How does a small protein take hold of a surface that is part oily and part charged? This site on Universal stress protein offers the edge of a β-strand, a neighbouring helix and several loops, with hydrophobic side chains lying among lysines and glutamates. A binder has to cover the oily parts while compensating any polar group that it pulls out of water.

Target sequence: MLKRILIAVDGSDHAHKALEQAVVLAESLKQPASLIIVHVNPSISLNEPALGVDLEARIAEEGQHIIQPVNELLAARSVHYETLLIAGDPVNEICRVAKDRSCDLIVMGTAGKSMLAEIVVGSVSHGVLKHAGCPVITVK

Starting minibinder, 88 residues: SPPRVIGSETEEDEDGNITTERYLVQVDDRKHVVIVVIFRNGPDHVNLAVIGYDENGNVDQMEARVPRELLAEFAEAMFNSQVRKLRQ

Here is the predicted structure of the unmutated complex.
């Protein structure tokens, strides 16, 4: 069932823990799963490109800082993965990619208290939990 | 040693329907434990938490809101993930 897992990363410690858990989860499955690691840059909106800014260069520069730890973590692992660097609204883009790529699961980090005691989540993870078409694992 | 449930707890509503289940699982002799919590807060979905504690007291927690029909599959996957991480 779990064949295609989206992991949302943003450079935070919580996102890194979520990535680590997603890799361990994928390695624990009886069937191979592929990972899609997505970073959405919310600072580069679709409304900014008209000012002569090299949008591709800005996405790549910020993305390198986010993706380098991903490549380092996965260098010694035998999981199939790809990375996507996207500009836009994180909730919309994460949910869109999950739908377009037919992901079975989204994994993301969250700051705040557990759903078990009190539910306090970050705005992106809350939006993804609300709008995703597949199950979402949050990691803390 | 194989994982062993060393404690369990359930909570019920006024009608006797289970609202929360907690399972404390010892996963090896090094004080590594996994806690599985199932919180039944809706008719079609459950909230599932799987929490790993290592011998040093470090905590890793995974949470998911899953359709009820997928509970067993996600609980197994998340439990096995935590066990694998503890044994690294």
């Amino acid at each position: 069932m779990l064949k295609r897992i989206l992991i949302a990363v943003d450079g935070s410690d919580h996102a890194h823990k979520a990535l680590e858990q997603a890799v361990v989860l994928a390695e624990s499955l009886k069937q191979p799963a592929s990972l899609i690691i997505v970073h959405v840059n919310p600072s580069i909106s679709l409304n900014e490109p008209a000012l002569g800014v090299d949008l591709e260069a800005r996405i790549a520069e910020e993305g390198q800082h986010i993706i380098q730890p991903v490549n380092e973590l996965l260098a010694a692992r035998s999981v199939h993965y790809e990375t996507l660097l996207i500009a836009g609204d994180p909730v919309n883009e994460i949910c869109r990619v999950a739908k377009d790529r037919s992901c079975d699961l989204i994994v993301m980090g969250t700051a705040g208290k557990s759903m078990l005691a009190e539910i306090v989540v970050g705005s992106v993870s809350h939006g993804v939990l609300k709008h995703a078409g597949c199950p979402v694992i949050t990691v803390k | 040693s194989p994982p062993r449930v060393i404690g369990s707890e359930t909570e019920e509503d006024e009608d006797g329907n289970i609202t929360t289940e907690r399972y404390l699982v010892q996963v090896d002799d090094r004080k590594h434990v996994v806690i599985v919590v199932i919180f039944r807060n809706g008719p079609d979905h459950v909230n599932l938490a799987v929490i790993g504690y290592d011998e040093n007291g470090n905590v890793d927690q995974m949470e998911a809101r899953v359709p009820r029909e997928l509970l067993a599959e996600f609980a197994e996957a998340m439990f096995n993930s935590q066990v694998r991480k503890l044994r690294q």

Nothing here is measured: structures and binding effects alike are computed predictions.

In the starting model, the binder's fifth strand forms backbone hydrogen bonds with target T138 and K140. Its helix lies against the target helix bearing Q21 and L25, and also reaches target L2 and P135. Each mutant makes one mutation in the binder and is compared with the best design so far, from which it is built.

## Mutant 1: V66M

Does V66M compromise predicted binding relative to the starting design?

Prediction: Yes, it does. Binder V66, on the fifth strand, only grazes target P135, yet with methionine the model cannot place the binder reliably. The longer chain may not fit, though so light a contact hardly explains the loss. Valine stays.

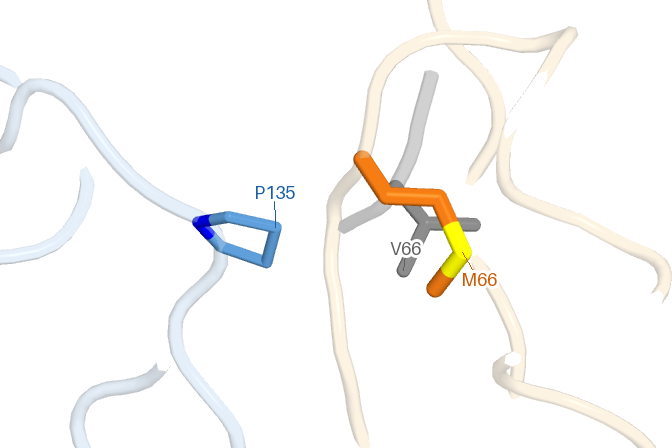
V66M beside target P135, with the old side chain gray, the new one orange and the target blue. Dashes in these pictures mark polar contacts in a single prediction; some don't hold up in repeat predictions, and the text doesn't count them.

## Mutant 2: R84Y

Could R84Y boost the binder's predicted affinity for the target?

Prediction: No, it likely reduces binding. From the binder's helix, R84 lies against target V24, E27 and S28 and forms a salt bridge with E27. The tyrosine mutant has no dependable docking arrangement, plausibly because a neutral ring cannot replace that charge pair. Arginine stays.

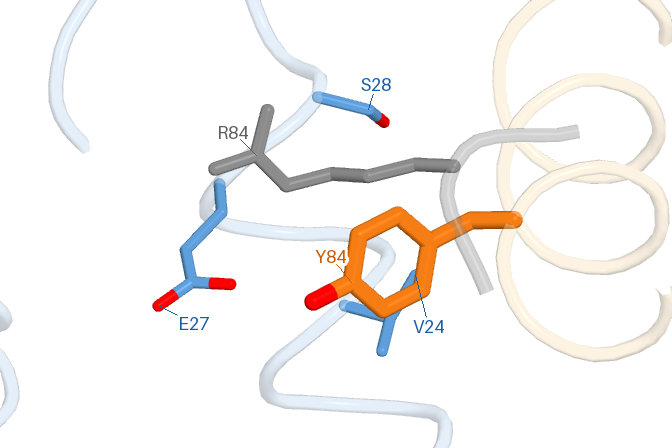
R84Y with target V24, E27 and S28.

## Mutant 3: M62I

Up, down, or flat: modelled binding after M62I?

Prediction: Down. Binder M62 reaches from the fifth strand to target Q21 and I137, and with isoleucine the complex becomes uncertain. Both side chains are hydrophobic, so shape is the likely issue: isoleucine branches near the backbone and lacks methionine's flexible reach. We keep M62.

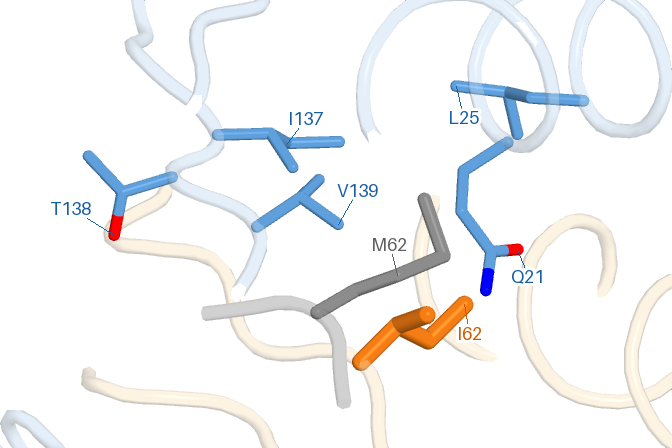
M62I with target Q21, L25, I137, T138 and V139.

## Mutant 4: P67K

Does P67K weaken predicted binding?

Prediction: Yes, it weakens it. Binder P67, also on the fifth strand, brushes target P135, while the lysine mutant finds no convincing placement. Proline restricts the backbone, so its value may lie more in holding the local shape than in the contact itself. Proline remains.

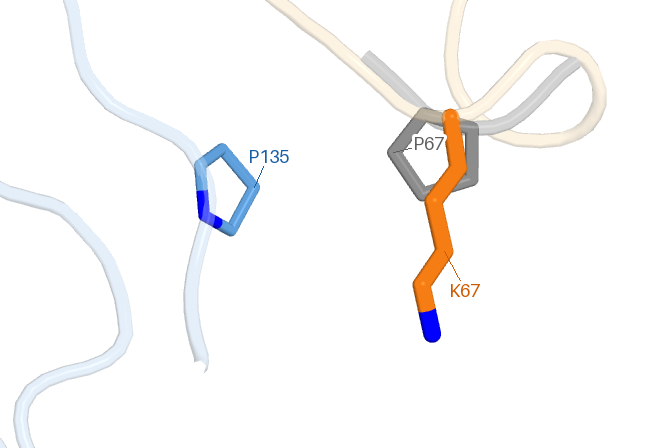
P67K beside target P135.

## Mutant 5: V37Q

Could V37Q strengthen the computed interaction?

Prediction: No, binding likely stays level. On the binder's third strand, V37 rests against target L116, whereas glutamine makes no lasting contact with the target. This particular hydrophobic contact seems to contribute little. With nothing gained, we continue with valine.

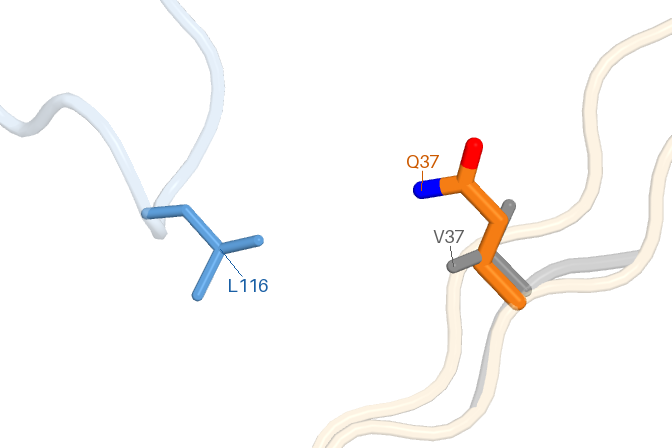
V37Q beside target L116.

## Mutant 6: Q61E

Up, down, or flat: predicted binding after Q61E?

Prediction: Up. Binder position 61, on the fifth strand, makes a backbone-to-backbone hydrogen bond with target K140 both before and after the mutation, so that bond does not explain the gain. Glutamate has nearly the shape of glutamine but adds a negative charge, which probably suits the nearby target lysines K113 and K140. E61 is carried forward.

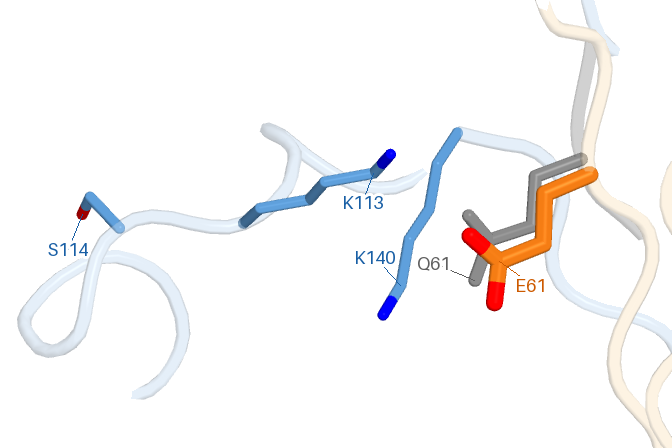
Q61E with target K113, S114 and K140.

## Mutant 7: E61I

Does E61I compromise modelled binding relative to the best design so far?

Prediction: Yes, severely. Binder E61 pairs with the backbone of target K140, but with isoleucine no trustworthy complex emerges. Isoleucine generally favors strands, yet that apparently cannot make up for putting an oily group in charged surroundings. Glutamate stays.

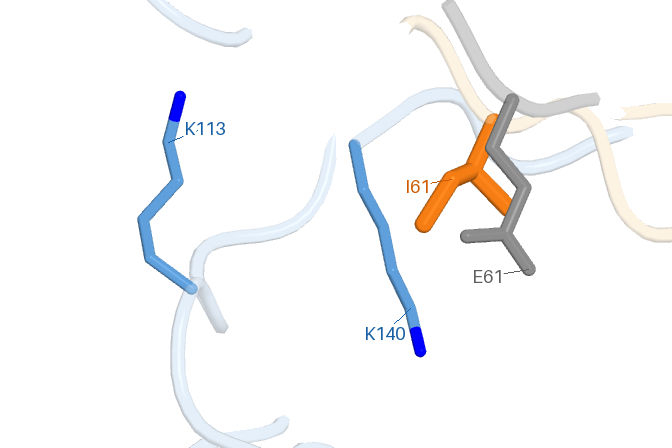
E61I with target K113 and K140.

## Mutant 8: K85W

Could K85W raise the expected affinity?

Prediction: No, it likely reduces binding sharply. K85, on the binder's helix, makes only glancing contact with target Q21 and V24. Tryptophan offers more surface to bury, but it leaves the binder's position unresolved. Its bulk, the lost positive charge or both could be responsible. We keep lysine.

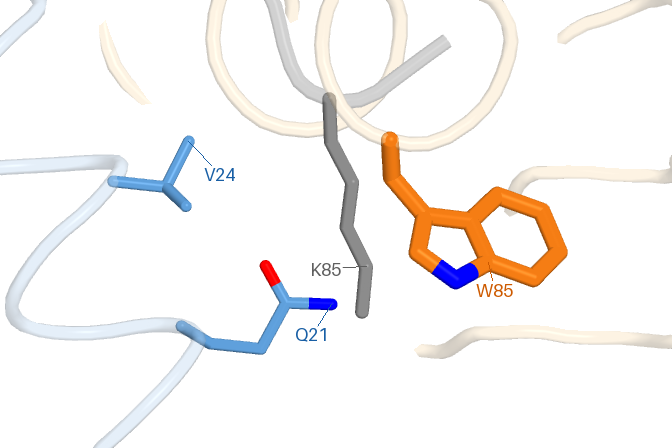
K85W with target Q21 and V24.

## Mutant 9: D60S

Up, down, or flat: computed binding after D60S?

Prediction: Up, by a large margin. Binder D60, on the fifth strand, forms a salt bridge with target K17. Serine gives that up and hydrogen-bonds to target Q21, while binder S81 and K85 also gain hydrogen bonds to Q21.

Exposed salt bridges are often worth little, because water already stabilizes both charges. A small neutral residue here may let strand and helix settle together around the target glutamine. S60 joins E61 in the best design so far.

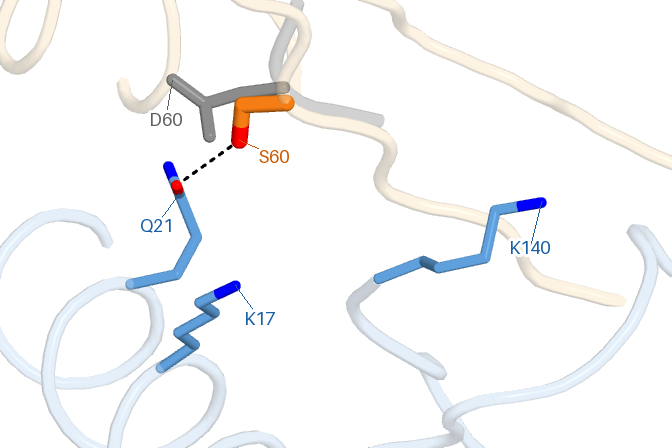
D60S with target K17, Q21 and K140.

## Mutant 10: F74Y

Does F74Y impair predicted binding?

Prediction: Yes, it impairs it. F74, on the binder's helix, nestles against target L2 and P135. Tyrosine keeps those contacts and adds a hydrogen bond to the backbone of target D104. An extra bond need not be a net gain, and taking the hydroxyl out of water may cost more than this one repays. Phenylalanine stays.

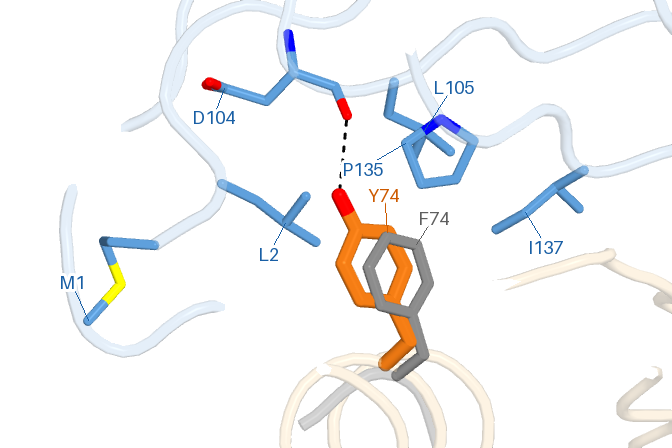
F74Y with target M1, L2, D104, L105, P135 and I137.

## Mutant 11: S60T

Could S60T boost the modelled affinity?

Prediction: Yes, it likely boosts binding. Where binder S60 hydrogen-bonds to target Q21, threonine leans against target K17. It is still small and neutral, and its extra methyl group may improve the packing while its branched shape steadies the strand. T60 is carried forward.

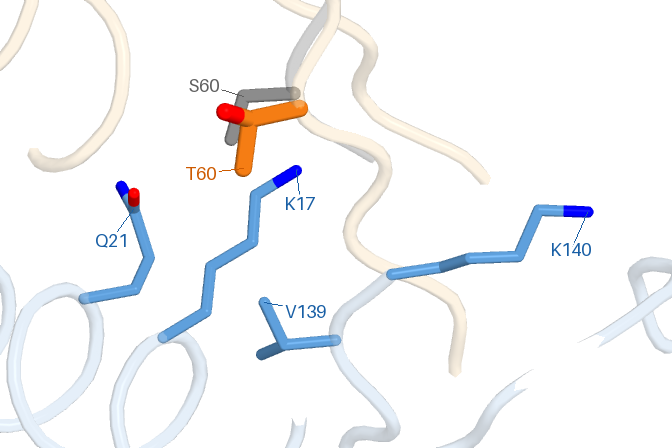
S60T with target K17, Q21, V139 and K140.

## Mutant 12: S81Y

Up, down, or flat: expected binding after S81Y?

Prediction: Far down. In the best design so far, S81 on the binder's helix touches target L25 and hydrogen-bonds to the target's Q21 side chain and to the backbone of Q21 and L25. With tyrosine, the model settles on no clear complex. The helices probably approach too closely to admit a ring, and serine stays.

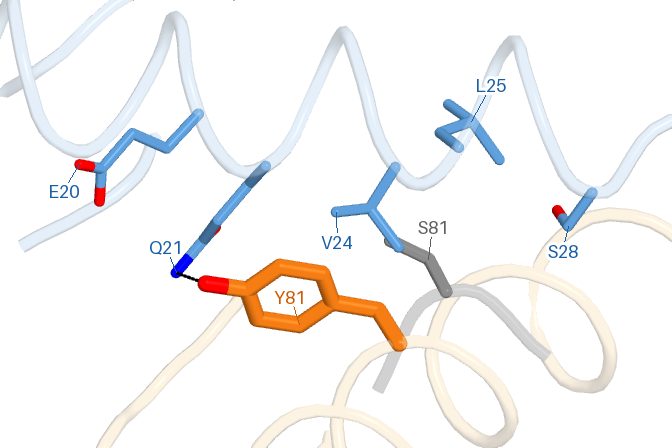
S81Y with target E20, Q21, V24, L25 and S28.

## Mutant 13: S81M

Does S81M compromise computed binding?

Prediction: Yes, badly. Methionine can bend where a ring cannot, but this mutant also lacks a reliable placement. The side chain is still much larger than that of binder S81, and it has no hydroxyl to offer target Q21 and L25. Flexibility appears insufficient, so we keep serine.

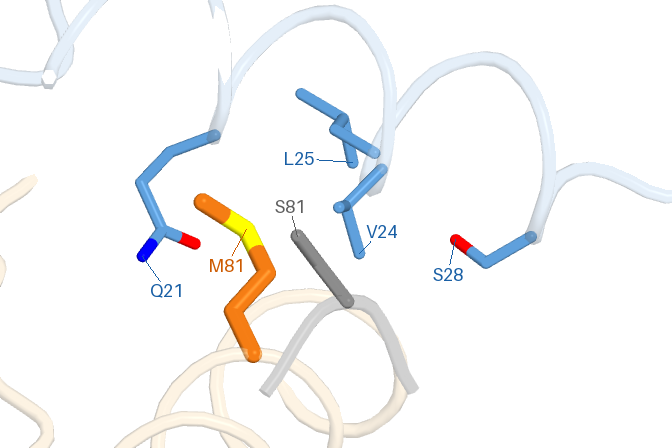
S81M with target Q21, V24, L25 and S28.

## Mutant 14: S81W

Could S81W tighten predicted binding?

Prediction: No, it likely weakens it greatly. The close hydrogen bonding between binder S81 and the target helix gives way to an ill-defined complex. Tryptophan is the largest side chain, so the result fits the idea of a cramped position. Serine remains.

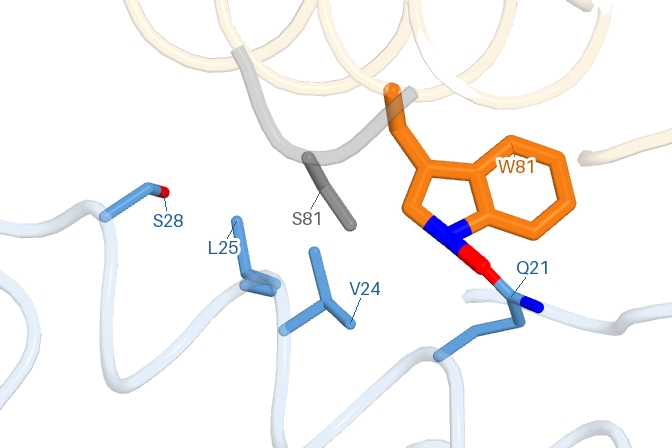
S81W with target Q21, V24, L25 and S28.

## Mutant 15: I35V

Up, down, or flat: modelled binding after I35V?

Prediction: Flat. At position 35, on the binder's third strand, neither isoleucine nor valine keeps contact with the target. Trimming a carbon away from the interface seems to matter little, and I35 is retained.

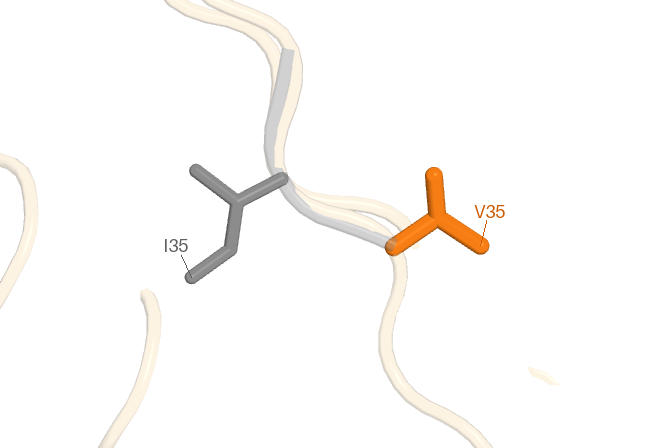
I35V, with no target residue near enough to be drawn.

## Mutant 16: T60E

Does T60E compromise predicted binding relative to the best design so far?

Prediction: Yes, it does. Like threonine, glutamate lies against target K17, and it adds contact with target V139 and a hydrogen bond to target Q21. Binder Q82 also gains a hydrogen bond to Q21, but the backbone of binder V59 loses its bond to K17.

That loss may outweigh the additions. Since aspartate also fares poorly here, a negative charge may itself be unwelcome. Threonine stays.

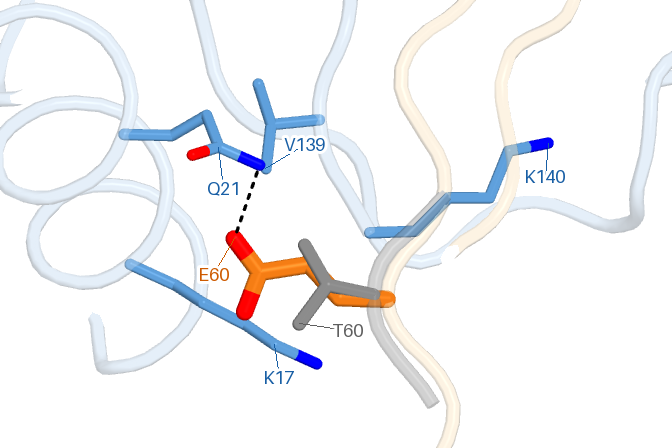
T60E with target K17, Q21, V139 and K140.

## Mutant 17: F74D

Could F74D improve the computed affinity?

Prediction: No, binding likely falls steeply. The ring of binder F74 covers target L2 and P135, and with aspartate the docking is uncertain. Aspartate presumably leaves this oily patch uncovered and brings a charge to it. Together with F74Y, this suggests a preference for a wholly nonpolar side chain. We keep F74.

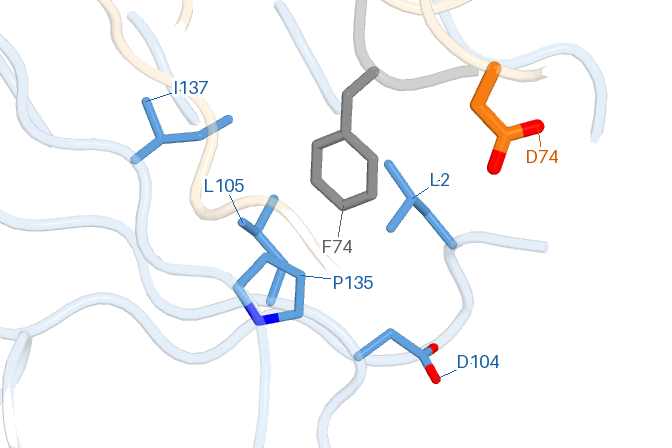
F74D laid onto the earlier design's pose, with target L2, D104, L105, P135 and I137.

## Mutant 18: E63Q

Up, down, or flat: predicted binding after E63Q?

Prediction: Flat. On the binder's fifth strand, either residue pairs with the backbone of target T138 and hydrogen-bonds to target S114. Glutamine loses the packing against S114 and a hydrogen bond to the backbone of target M115, but touches target I119. Meanwhile, binder I51 meets target L116, and binder E61 gains a hydrogen bond to S114. These exchanges seem to cancel, and E63 stays.

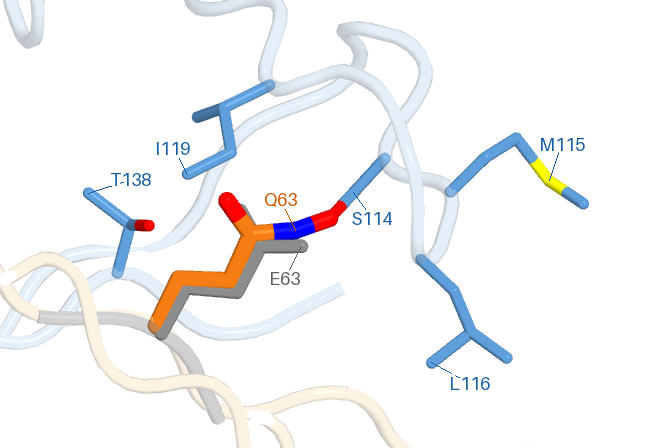
E63Q with target S114, M115, L116, I119 and T138.

## Mutant 19: S81Q

Does S81Q weaken the modelled interaction?

Prediction: Yes, greatly. Glutamine could in principle hydrogen-bond to target Q21 and L25 as binder S81 does, yet no credible arrangement results. Aromatic, flexible and polar replacements all lose heavily, and all are larger than serine, so size is the likeliest common cause. Serine is kept.

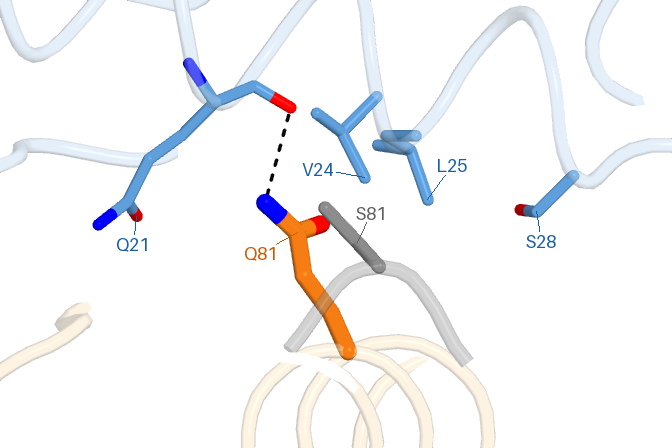
S81Q with target Q21, V24, L25 and S28.

## What this target wants

The best design overall carries D60T and Q61E, and it is predicted to bind far better than the starting design, with a confidently modelled interface.

Its sequence: SPPRVIGSETEEDEDGNITTERYLVQVDDRKHVVIVVIFRNGPDHVNLAVIGYDENGNVTEMEARVPRELLAEFAEAMFNSQVRKLRQ

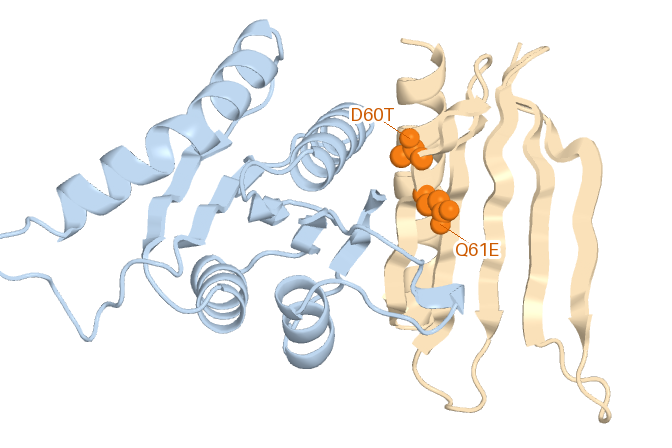
The whole final complex, with the target pale blue, the binder pale orange and the side chains changed by D60T and Q61E as orange spheres.

The predictions favor a binder strand whose positions 61 and 63 pair with the backbone of target K140 and T138. Along it, they prefer a small neutral residue at 60, ideally threonine against target K17, then glutamate at 61 near the target lysines, and methionine at 62 reaching target Q21 and I137. Position 63 accepts glutamate or glutamine, while V66 and P67 are worth keeping despite their light contacts.

On the binder's helix, they favor phenylalanine at 74 against target L2 and P135, a small serine at 81 beside target Q21 and L25, and positive charges at 84 and 85, which form salt bridges with target E27 and E20 in the final model. Binder positions 35 and 37, on the third strand, tolerate the mutations tried.

What the predictions discourage in the binder is an acid at 60, isoleucine at 61 or 62, added polarity at 74, an aromatic ring at 84 or 85 and, most consistently, a long or bulky side chain at 81.